Engineer: The target is a flavodoxin-like domain-containing protein from Methanobacteriaceae.

Target sequence: MSILVAYYSRTNVTKKVAESIANQLDADIEEIVPKVKYDGKIGYMRGGKDAISEKIIDLDSLKYNPADYDLIYLGTPVWAGRAATPVISYIKQNEGSFNDVKFFVTAGGSGFEGTIEQLGKYVGKAPLKTLSLTTKQVKRDEFKDELASFIE

Starting minibinder: NYLSRLIRIIARYGSEEDIEELEALLEGVPKNEAKVVRELFRLMRRLKERDPERFEEFAEEFEAELEEIEAEQ

The two are predicted to dock like this:
């Protein structure tokens, strides 16, 4: 079974989860890199604006083609109760190329369900499993059991 | 600072007085940045009307995230 982990992370919280998954599964890993800057206070506000309006943005060149993989782990932080703009743009750019999917989502404390629903809508299929982790769980390394169940 | 005050205005349950205060705080802000703030404010007001639960969730995370950004500087 070929596995790809594709994720976006603004503050490295989602990145830490993505790297944990890829390391345990010995999977290929793709960081989604947007051409739009989302760093700093203005970048955060732009992220909120873009997420509310479901904007699609340009991405840097991708290393991996999701069509080459049996299972895709898609990772996103929550932005305004939804997936981060780079992640929906990644799904849109690769429309029709996803086989099986799983979703992992990080947030301060809310917006998980709305984000999972949006991801499923954009991918066009239900995920095999989902994982929702708070920023505190990730920073404190309090997600090993959840991760083990998720990657089974 | 000035961006933190703008963010508190955006995160509140806005009023027309909030719009006037927002515009006063945007004086002297670069045009491209002020545009982002105005667009977000407009979108958050619409979100409050259409999906108040999502608005409340976002407003809380918005304020908390900006406090973390300020603490890391």
């Amino acid at each position: 079974m070929s596995i790809l982990v594709a994720y976006y992370s603004r503050t490295n919280v989602t990145k830490k989860v993505a790297e944990s998954i890829a390391n345990q599964l010995d999977a290929d890993i793709e960081e989604i890199v947007p051409k739009v800057k989302y760093d700093g206070k203005i970048g955060y506000m732009r992220g909120g604006k873009d997420a509310i309006s479901e904007k699609i943005i340009d991405l840097d060149s991708l290393k991996y083609n999701p069509a080459d993989y049996d299972l895709i782990y898609l990772g996103t932080p929550v932005w305004a109760g939804r997936a981060a703009t780079p992640v929906i743009s990644y799904i849109k750019q690769n429309e029709g190329s996803f086989n099986d999917v799983k979703f992992f989502v990080t947030a301060g404390g809310s917006g998980f369900e709305g984000t999972i629903e949006q991801l499923g809508k954009y991918v066009g299929k239900a995920p095999l499993k989902t994982l929702s982790l708070t920023t505190k769980q990730v920073k404190r390394d309090e997600f090993k059991d959840e991760l083990a169940s998720f990657i089974e | 600072n000035y961006l933190s005050r703008l963010i508190r205005i955006i995160a509140r349950y806005g009023s027309e007085e909030d719009i006037e205060e927002l515009e006063a705080l945007l004086e002297g802000v670069p045009k491209n940045e002020a545009k982002v703030v105005r667009e977000l404010f407009r979108l958050m007001r619409r979100l409050k009307e259409r999906d108040p639960e999502r608005f409340e969730e976002f407003a809380e995370e918005f304020e908390a995230e900006l406090e973390e950004i300020e603490a890391e500087q």

Analyst: All structures and binding outcomes here are computed predictions, not measurements.

Engineer: Is binding to the target preserved in the binder's Phe58→Leu variant?

Analyst: No, predicted binding is greatly reduced, so the starting sequence remains the working design. In helix 4, leucine still touches the target's Ile52 and Ala80, but its neighbours shift. Binder Glu61 gains contacts, while others with target Tyr44, Arg82 and Ser110 disappear. The larger ring may help seat this helix.

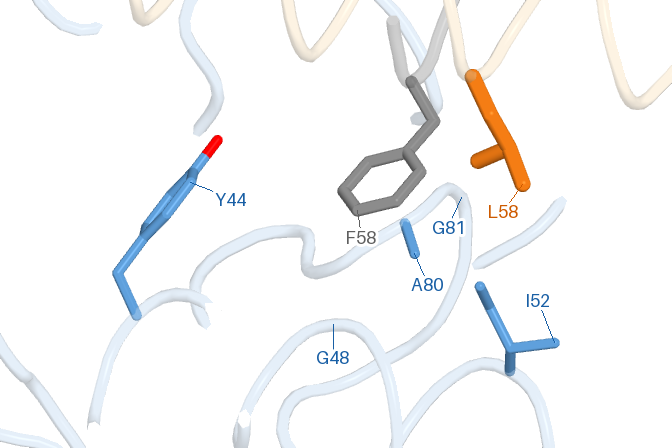
Phe58→Leu, old side chain gray and new orange, with target residues including Ile52 and Ala80 in blue. In every panel, a dashed line is a polar contact in that particular model; the text follows the consensus of the predictions, so the two can differ.

Engineer: Glu57→Phe: keep or toss, binding-wise?

Analyst: Toss; predicted binding worsens sharply. The glutamate in helix 4 rests against target Ser110. With phenylalanine there is no reliable placement of the binder, so contacts cannot explain the loss.

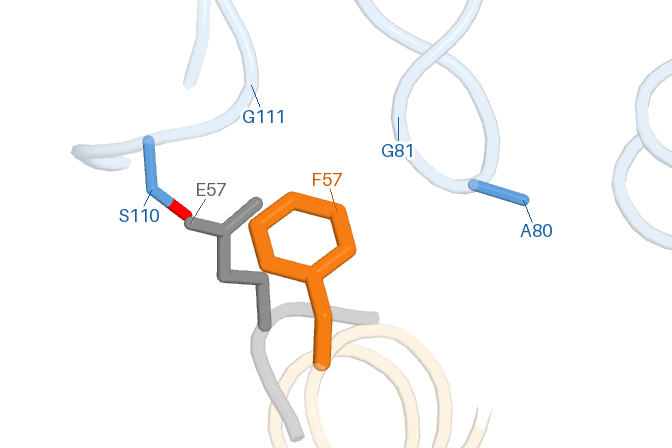
Glu57→Phe beside target Ser110 and Gly111.

Engineer: What is the expected outcome of Leu43→Phe relative to the working design?

Analyst: Likely much impaired. This helix 3 leucine lies against target Lys49 and Ile52. A ring may be too bulky there, though the variant's pose is too uncertain to tell.

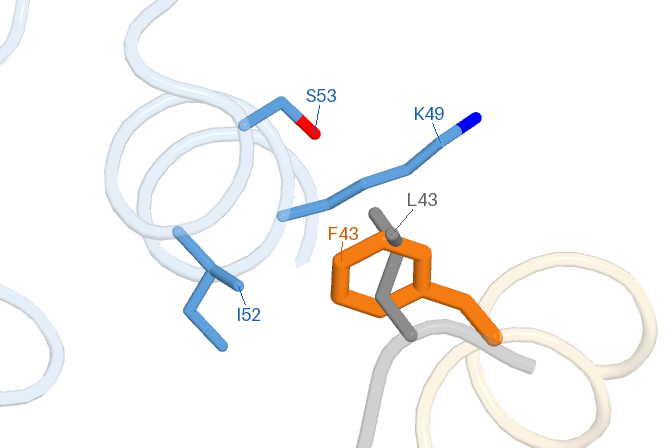
Leu43→Phe with target Lys49, Ile52 and Ser53.

Engineer: Briefly: Asn1→Asp + Ile7→Met + Phe62→Ile and binding?

Analyst: A large predicted improvement, and this becomes the working design. Binder Asn1 only grazes target Lys41, whereas the negative aspartate forms a salt bridge with it. In helix 1, the longer, flexible Met7 reaches target Lys41 and Tyr44 as well as Met45. In helix 4, Ile62 gives up target Met45 but stays against Tyr44, adding a hydrogen bond from its own backbone. The changes come together, so none can take sole credit.

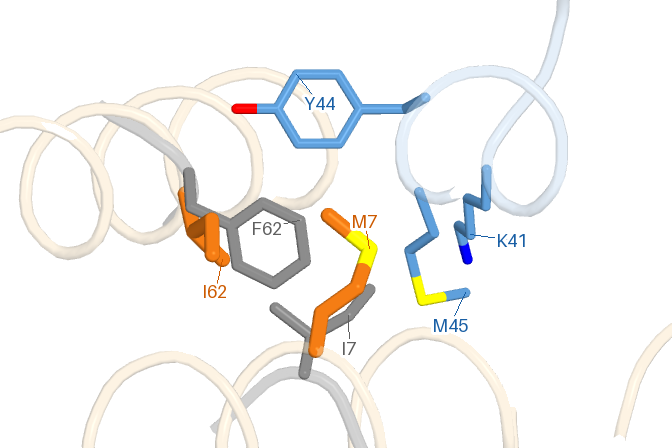
Ile7→Met + Phe62→Ile with target Lys41, Tyr44 and Met45.

Engineer: Could Glu57→Ile cost the binder some of its grip?

Analyst: No, the modelled grip tightens, and the change is carried forward. Isoleucine keeps the contact with target Ser110 and extends it to Gly111, while binder Phe58 gains target Tyr44. Given the earlier phenylalanine result, this target loop may suit a compact hydrophobic group, although the two variants have different backgrounds.

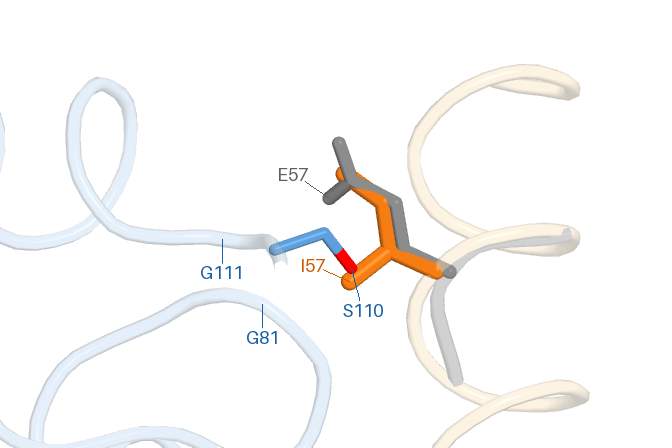
Glu57→Ile with target Gly81, Ser110 and Gly111.

Engineer: Would you expect Leu43→Phe to destabilise the complex in this new background?

Analyst: Yes, it is likely strongly destabilised. The ring meets target Lys49 and Ile52 as leucine does, and some contacts appear elsewhere. But binder Val36 and Val37 both lose target Met45, and Val36 also loses Arg46. The extra bulk probably levers that part of helix 3 away.

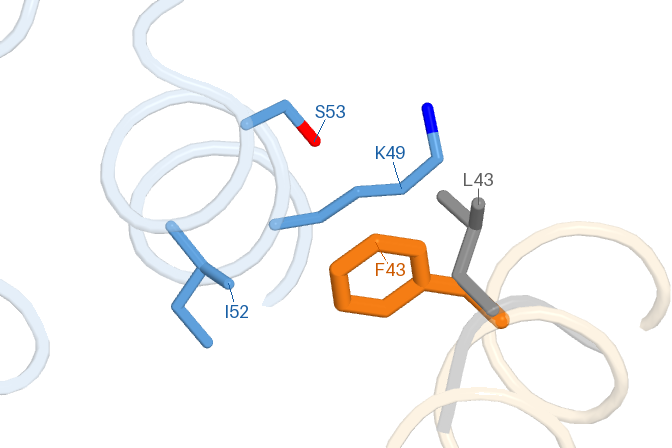
Leu43→Phe near target Lys49 and Ile52, with the old binder laid onto the new pose.

Engineer: Is binding preserved with Val29→Ile?

Analyst: Yes, essentially preserved in the prediction. Neither side chain makes lasting contact with the target from this loop, which may be why the added carbon matters little. The working design keeps valine.

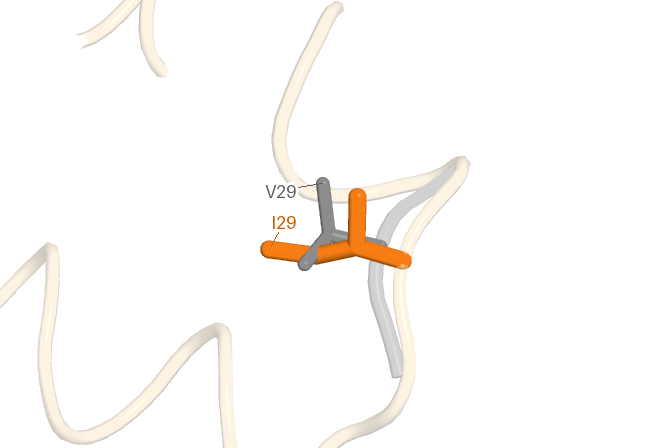
Val29→Ile, with no target residue close enough to draw.

Engineer: Asp1→Phe: keep or toss?

Analyst: Toss; computed binding worsens. Phenylalanine forfeits the salt bridge to target Lys41 and finds no stable partner. Binder Met7 also loses that lysine, and binder Phe58 loses target Tyr44. This suggests the negative charge helps secure the binder's N-terminus.

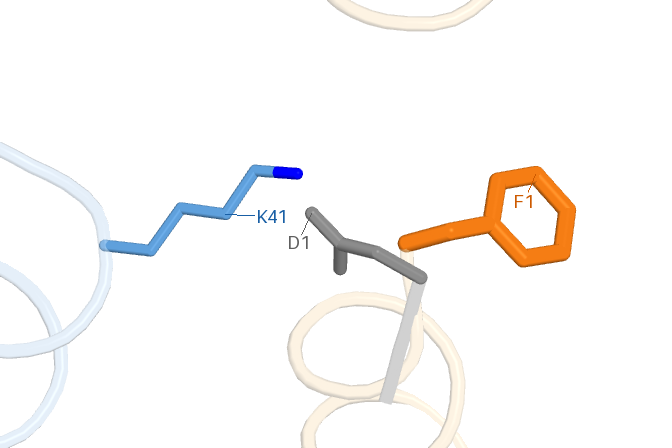
Asp1→Phe with target Lys41.

Engineer: How should Ser4→Thr + Glu63→Arg + Ala64→Glu compare with the working design?

Analyst: Likely comparable, and the changes are not adopted. Threonine retains a hydroxyl and, like serine, hydrogen-bonds from helix 1 to target Lys41. In helix 4, position 63 stays out of steady contact, while Glu64 newly touches target Gly108 with no evident net benefit.

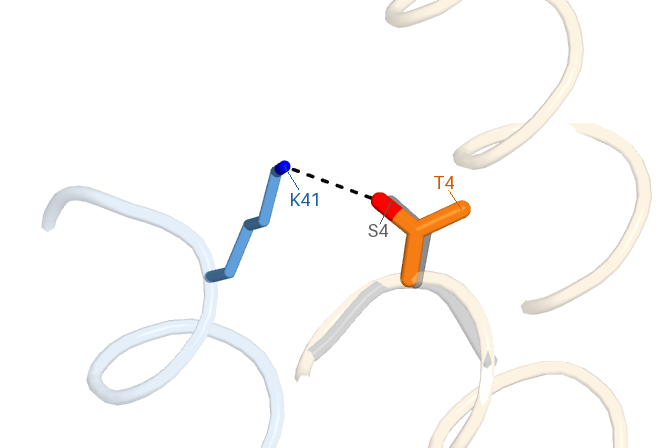
Ser4→Thr with target Lys41.

Engineer: In brief, what does Glu33→Asn do to binding?

Analyst: It is predicted to impair it. The helix 3 glutamate leans on target Ile42. Asparagine loses that contact, and the binder sits differently, perhaps because the shorter side chain cannot span the gap.

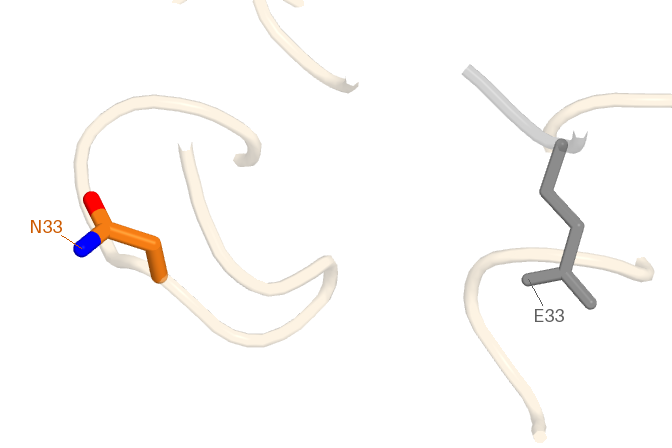
Glu33→Asn, with the old binder laid onto the new pose and no target residue near enough to draw.

Engineer: Could Glu65→Ser cost some grip?

Analyst: Yes, the predicted grip loosens. From helix 4, glutamate touches target Tyr44 and forms a salt bridge with target Arg10. Serine stays against the tyrosine and even hydrogen-bonds to it, but that apparently does not repay the lost charge pairing.

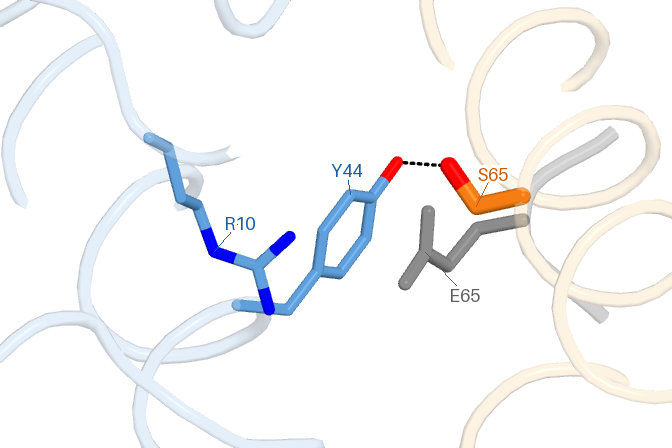
Glu65→Ser with target Arg10 and Tyr44.

Engineer: Would you expect Glu61→Trp to destabilise the complex?

Analyst: Yes, severe destabilisation is expected. This helix 4 glutamate hydrogen-bonds to the backbone of target Ala80 and Gly81, while its own backbone bonds to target Tyr44. Tryptophan yields no trustworthy pose. Plausibly, its large ring cannot replace a carboxylate fitted against a loop's backbone.

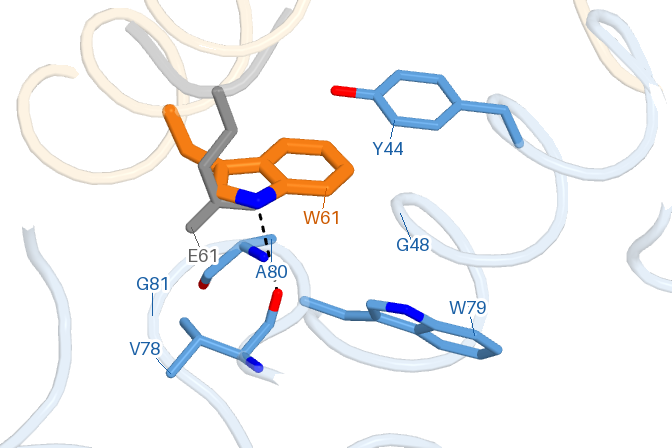
Glu61→Trp with target residues including Tyr44, Ala80 and Gly81.

Engineer: Does the Glu33→Ser variant preserve binding?

Analyst: No, modelled binding is reduced. As with asparagine, contact with target Ile42 disappears and the pose changes. Both replacements are shorter and uncharged, so reach is a reasonable explanation, but charge could matter too.

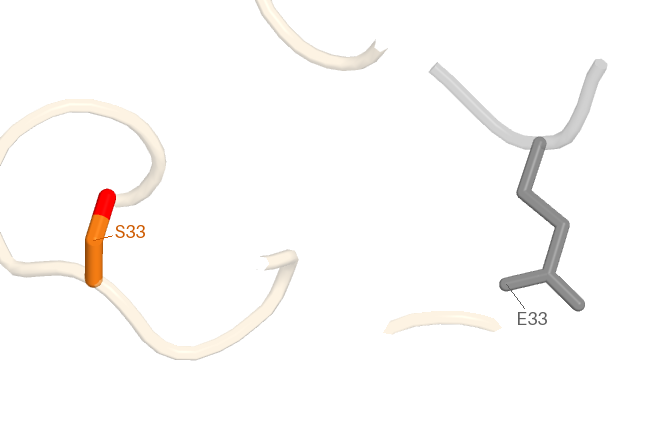
Glu33→Ser, with the old binder overlaid on the new pose and no target residue within drawing range.

Engineer: Keep or toss Leu40→Phe?

Analyst: Toss; expected binding is far worse. Both side chains sit in helix 3 against target Met45, Gly48 and Lys49, but the variant loses the bond between binder Ile62's backbone and target Tyr44. Glycine lets helices approach closely, and a bigger ring may disturb that fit.

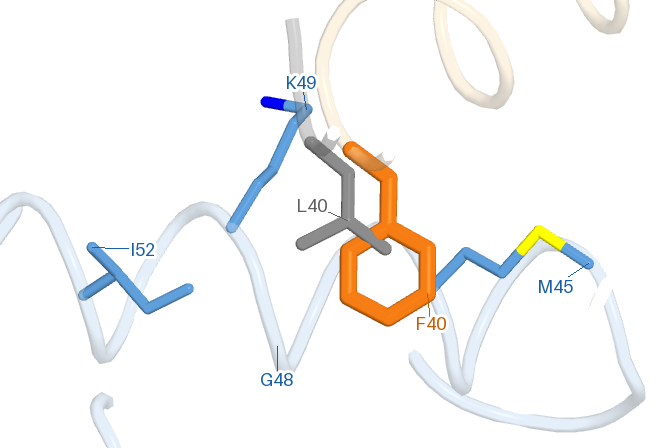
Leu40→Phe with target Met45, Gly48, Lys49 and Ile52.

Engineer: What outcome is expected for Glu16→Pro against the working design?

Analyst: Binding is likely improved, and proline joins the working design. Neither residue steadily touches the target, so contacts do not explain the gain. The position is near the start of helix 2, where proline's rigid backbone is often favorable, but that is only a possible reason.

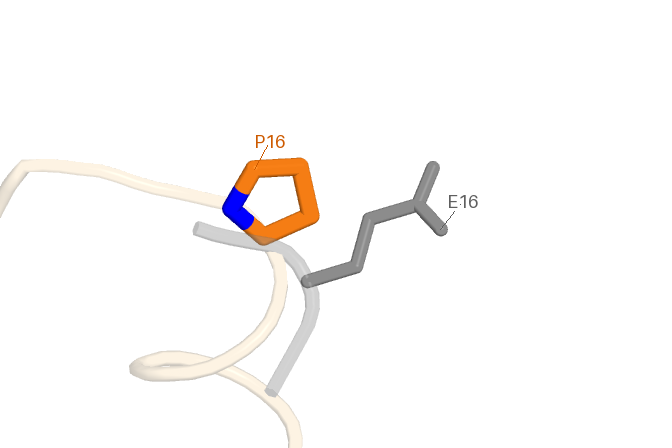
Glu16→Pro, with no target residue near enough to show.

Engineer: Briefly: Arg54→Lys and binding?

Analyst: Impaired, in the prediction. The helix 4 arginine hydrogen-bonds to target Ala80's backbone, despite lying against the similarly charged target Arg82. Lysine still touches Arg82 but loses the bond. Binder Asp51 also loses its salt bridge to Arg82, and binder Ile57 leaves target Ser110. Arginine's longer reach and broad polar tip may hold this patch in register.

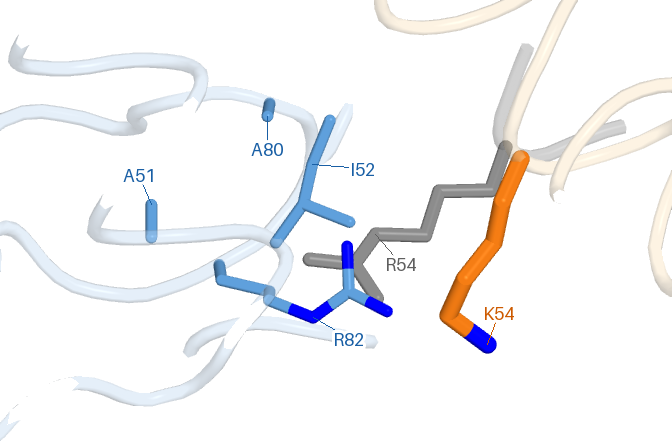
Arg54→Lys with target Ile52, Ala80 and Arg82.

Engineer: Could Arg54→Trp cost the binder some grip?

Analyst: Yes, the computed grip loosens. Tryptophan keeps the bond to target Ala80 and the contact with Arg82, removes the like-charge pairing and adds target Ile52. Yet binder Asp51's salt bridge goes again, and binder Ile57 leaves target Ser110 and Gly111. Both replacements disturb these neighbours, so the hydrogen bond alone seems insufficient.

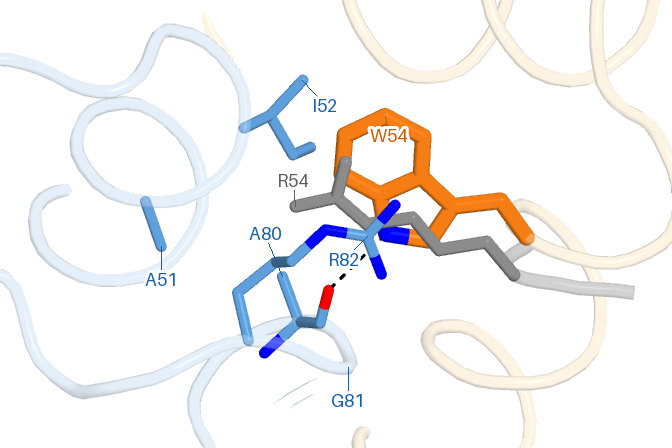
Arg54→Trp with target Ile52, Ala80 and Arg82.

Engineer: Would you expect Val36→Pro + Phe58→Tyr + Glu61→Ala to destabilise the complex?

Analyst: Yes, it is predicted to be much less stable. Binder position 36 trades target Met45 for Lys49 while keeping Arg46, and Tyr58 retains phenylalanine's partners. Binder Ala61 loses glutamate's hydrogen bonds and only brushes target Tyr44. Packing near the binder's N-terminus also thins. The lost bonds and a proline within helix 3 are both plausible causes, but the three changes cannot be separated.

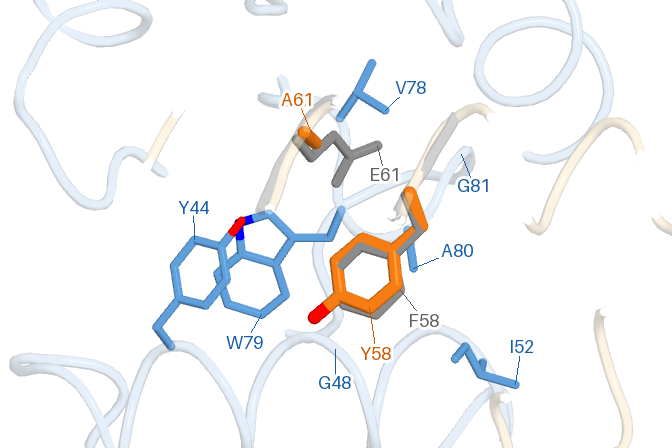
Phe58→Tyr + Glu61→Ala with target residues including Tyr44, Ile52, Ala80 and Gly81.

Engineer: Which design is best overall?

Analyst: The one carrying Asn1→Asp + Ile7→Met + Glu16→Pro + Glu57→Ile + Phe62→Ile. Its predicted binding is far better than the start's, and its interface is confidently modelled.

Final sequence: DYLSRLMRIIARYGSPEDIEELEALLEGVPKNEAKVVRELFRLMRRLKERDPERFEIFAEEIEAELEEIEAEQ

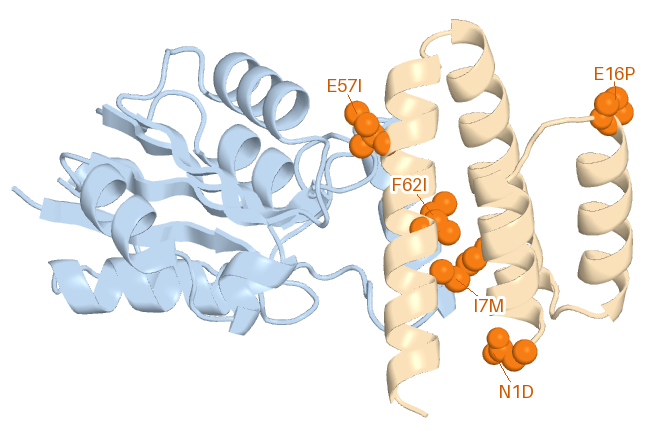
The final complex, target pale blue and binder pale orange, with side chains that differ from the start as orange spheres.

Engineer: What does this target want from a binder?

Analyst: The predictions favor closely fitted hydrophobic side chains along the target helix from Lys41 to Ile52: leucines at binder positions 40 and 43, phenylalanine at 58, and Met7 and Ile62, which are supported only as a group with Asp1. A compact isoleucine at binder position 57 suits the target's Ser110 and Gly111.

Around that core, they favor acidic residues: binder Asp1 facing target Lys41, Glu65 facing target Arg10, Glu33 reaching target Ile42, and Glu61 bonding to the backbone of target Ala80 and Gly81. Arginine is preferred at binder position 54, and proline at 16, away from the interface.

They disfavor aromatic rings at binder positions 1, 40, 43, 54, 57 and 61, leucine at 58, lysine at 54, and short neutral replacements for the glutamates at 33 and 65. Keeping a residue's own contacts is no guarantee, since several variants do so while losing contacts elsewhere and are predicted to bind worse.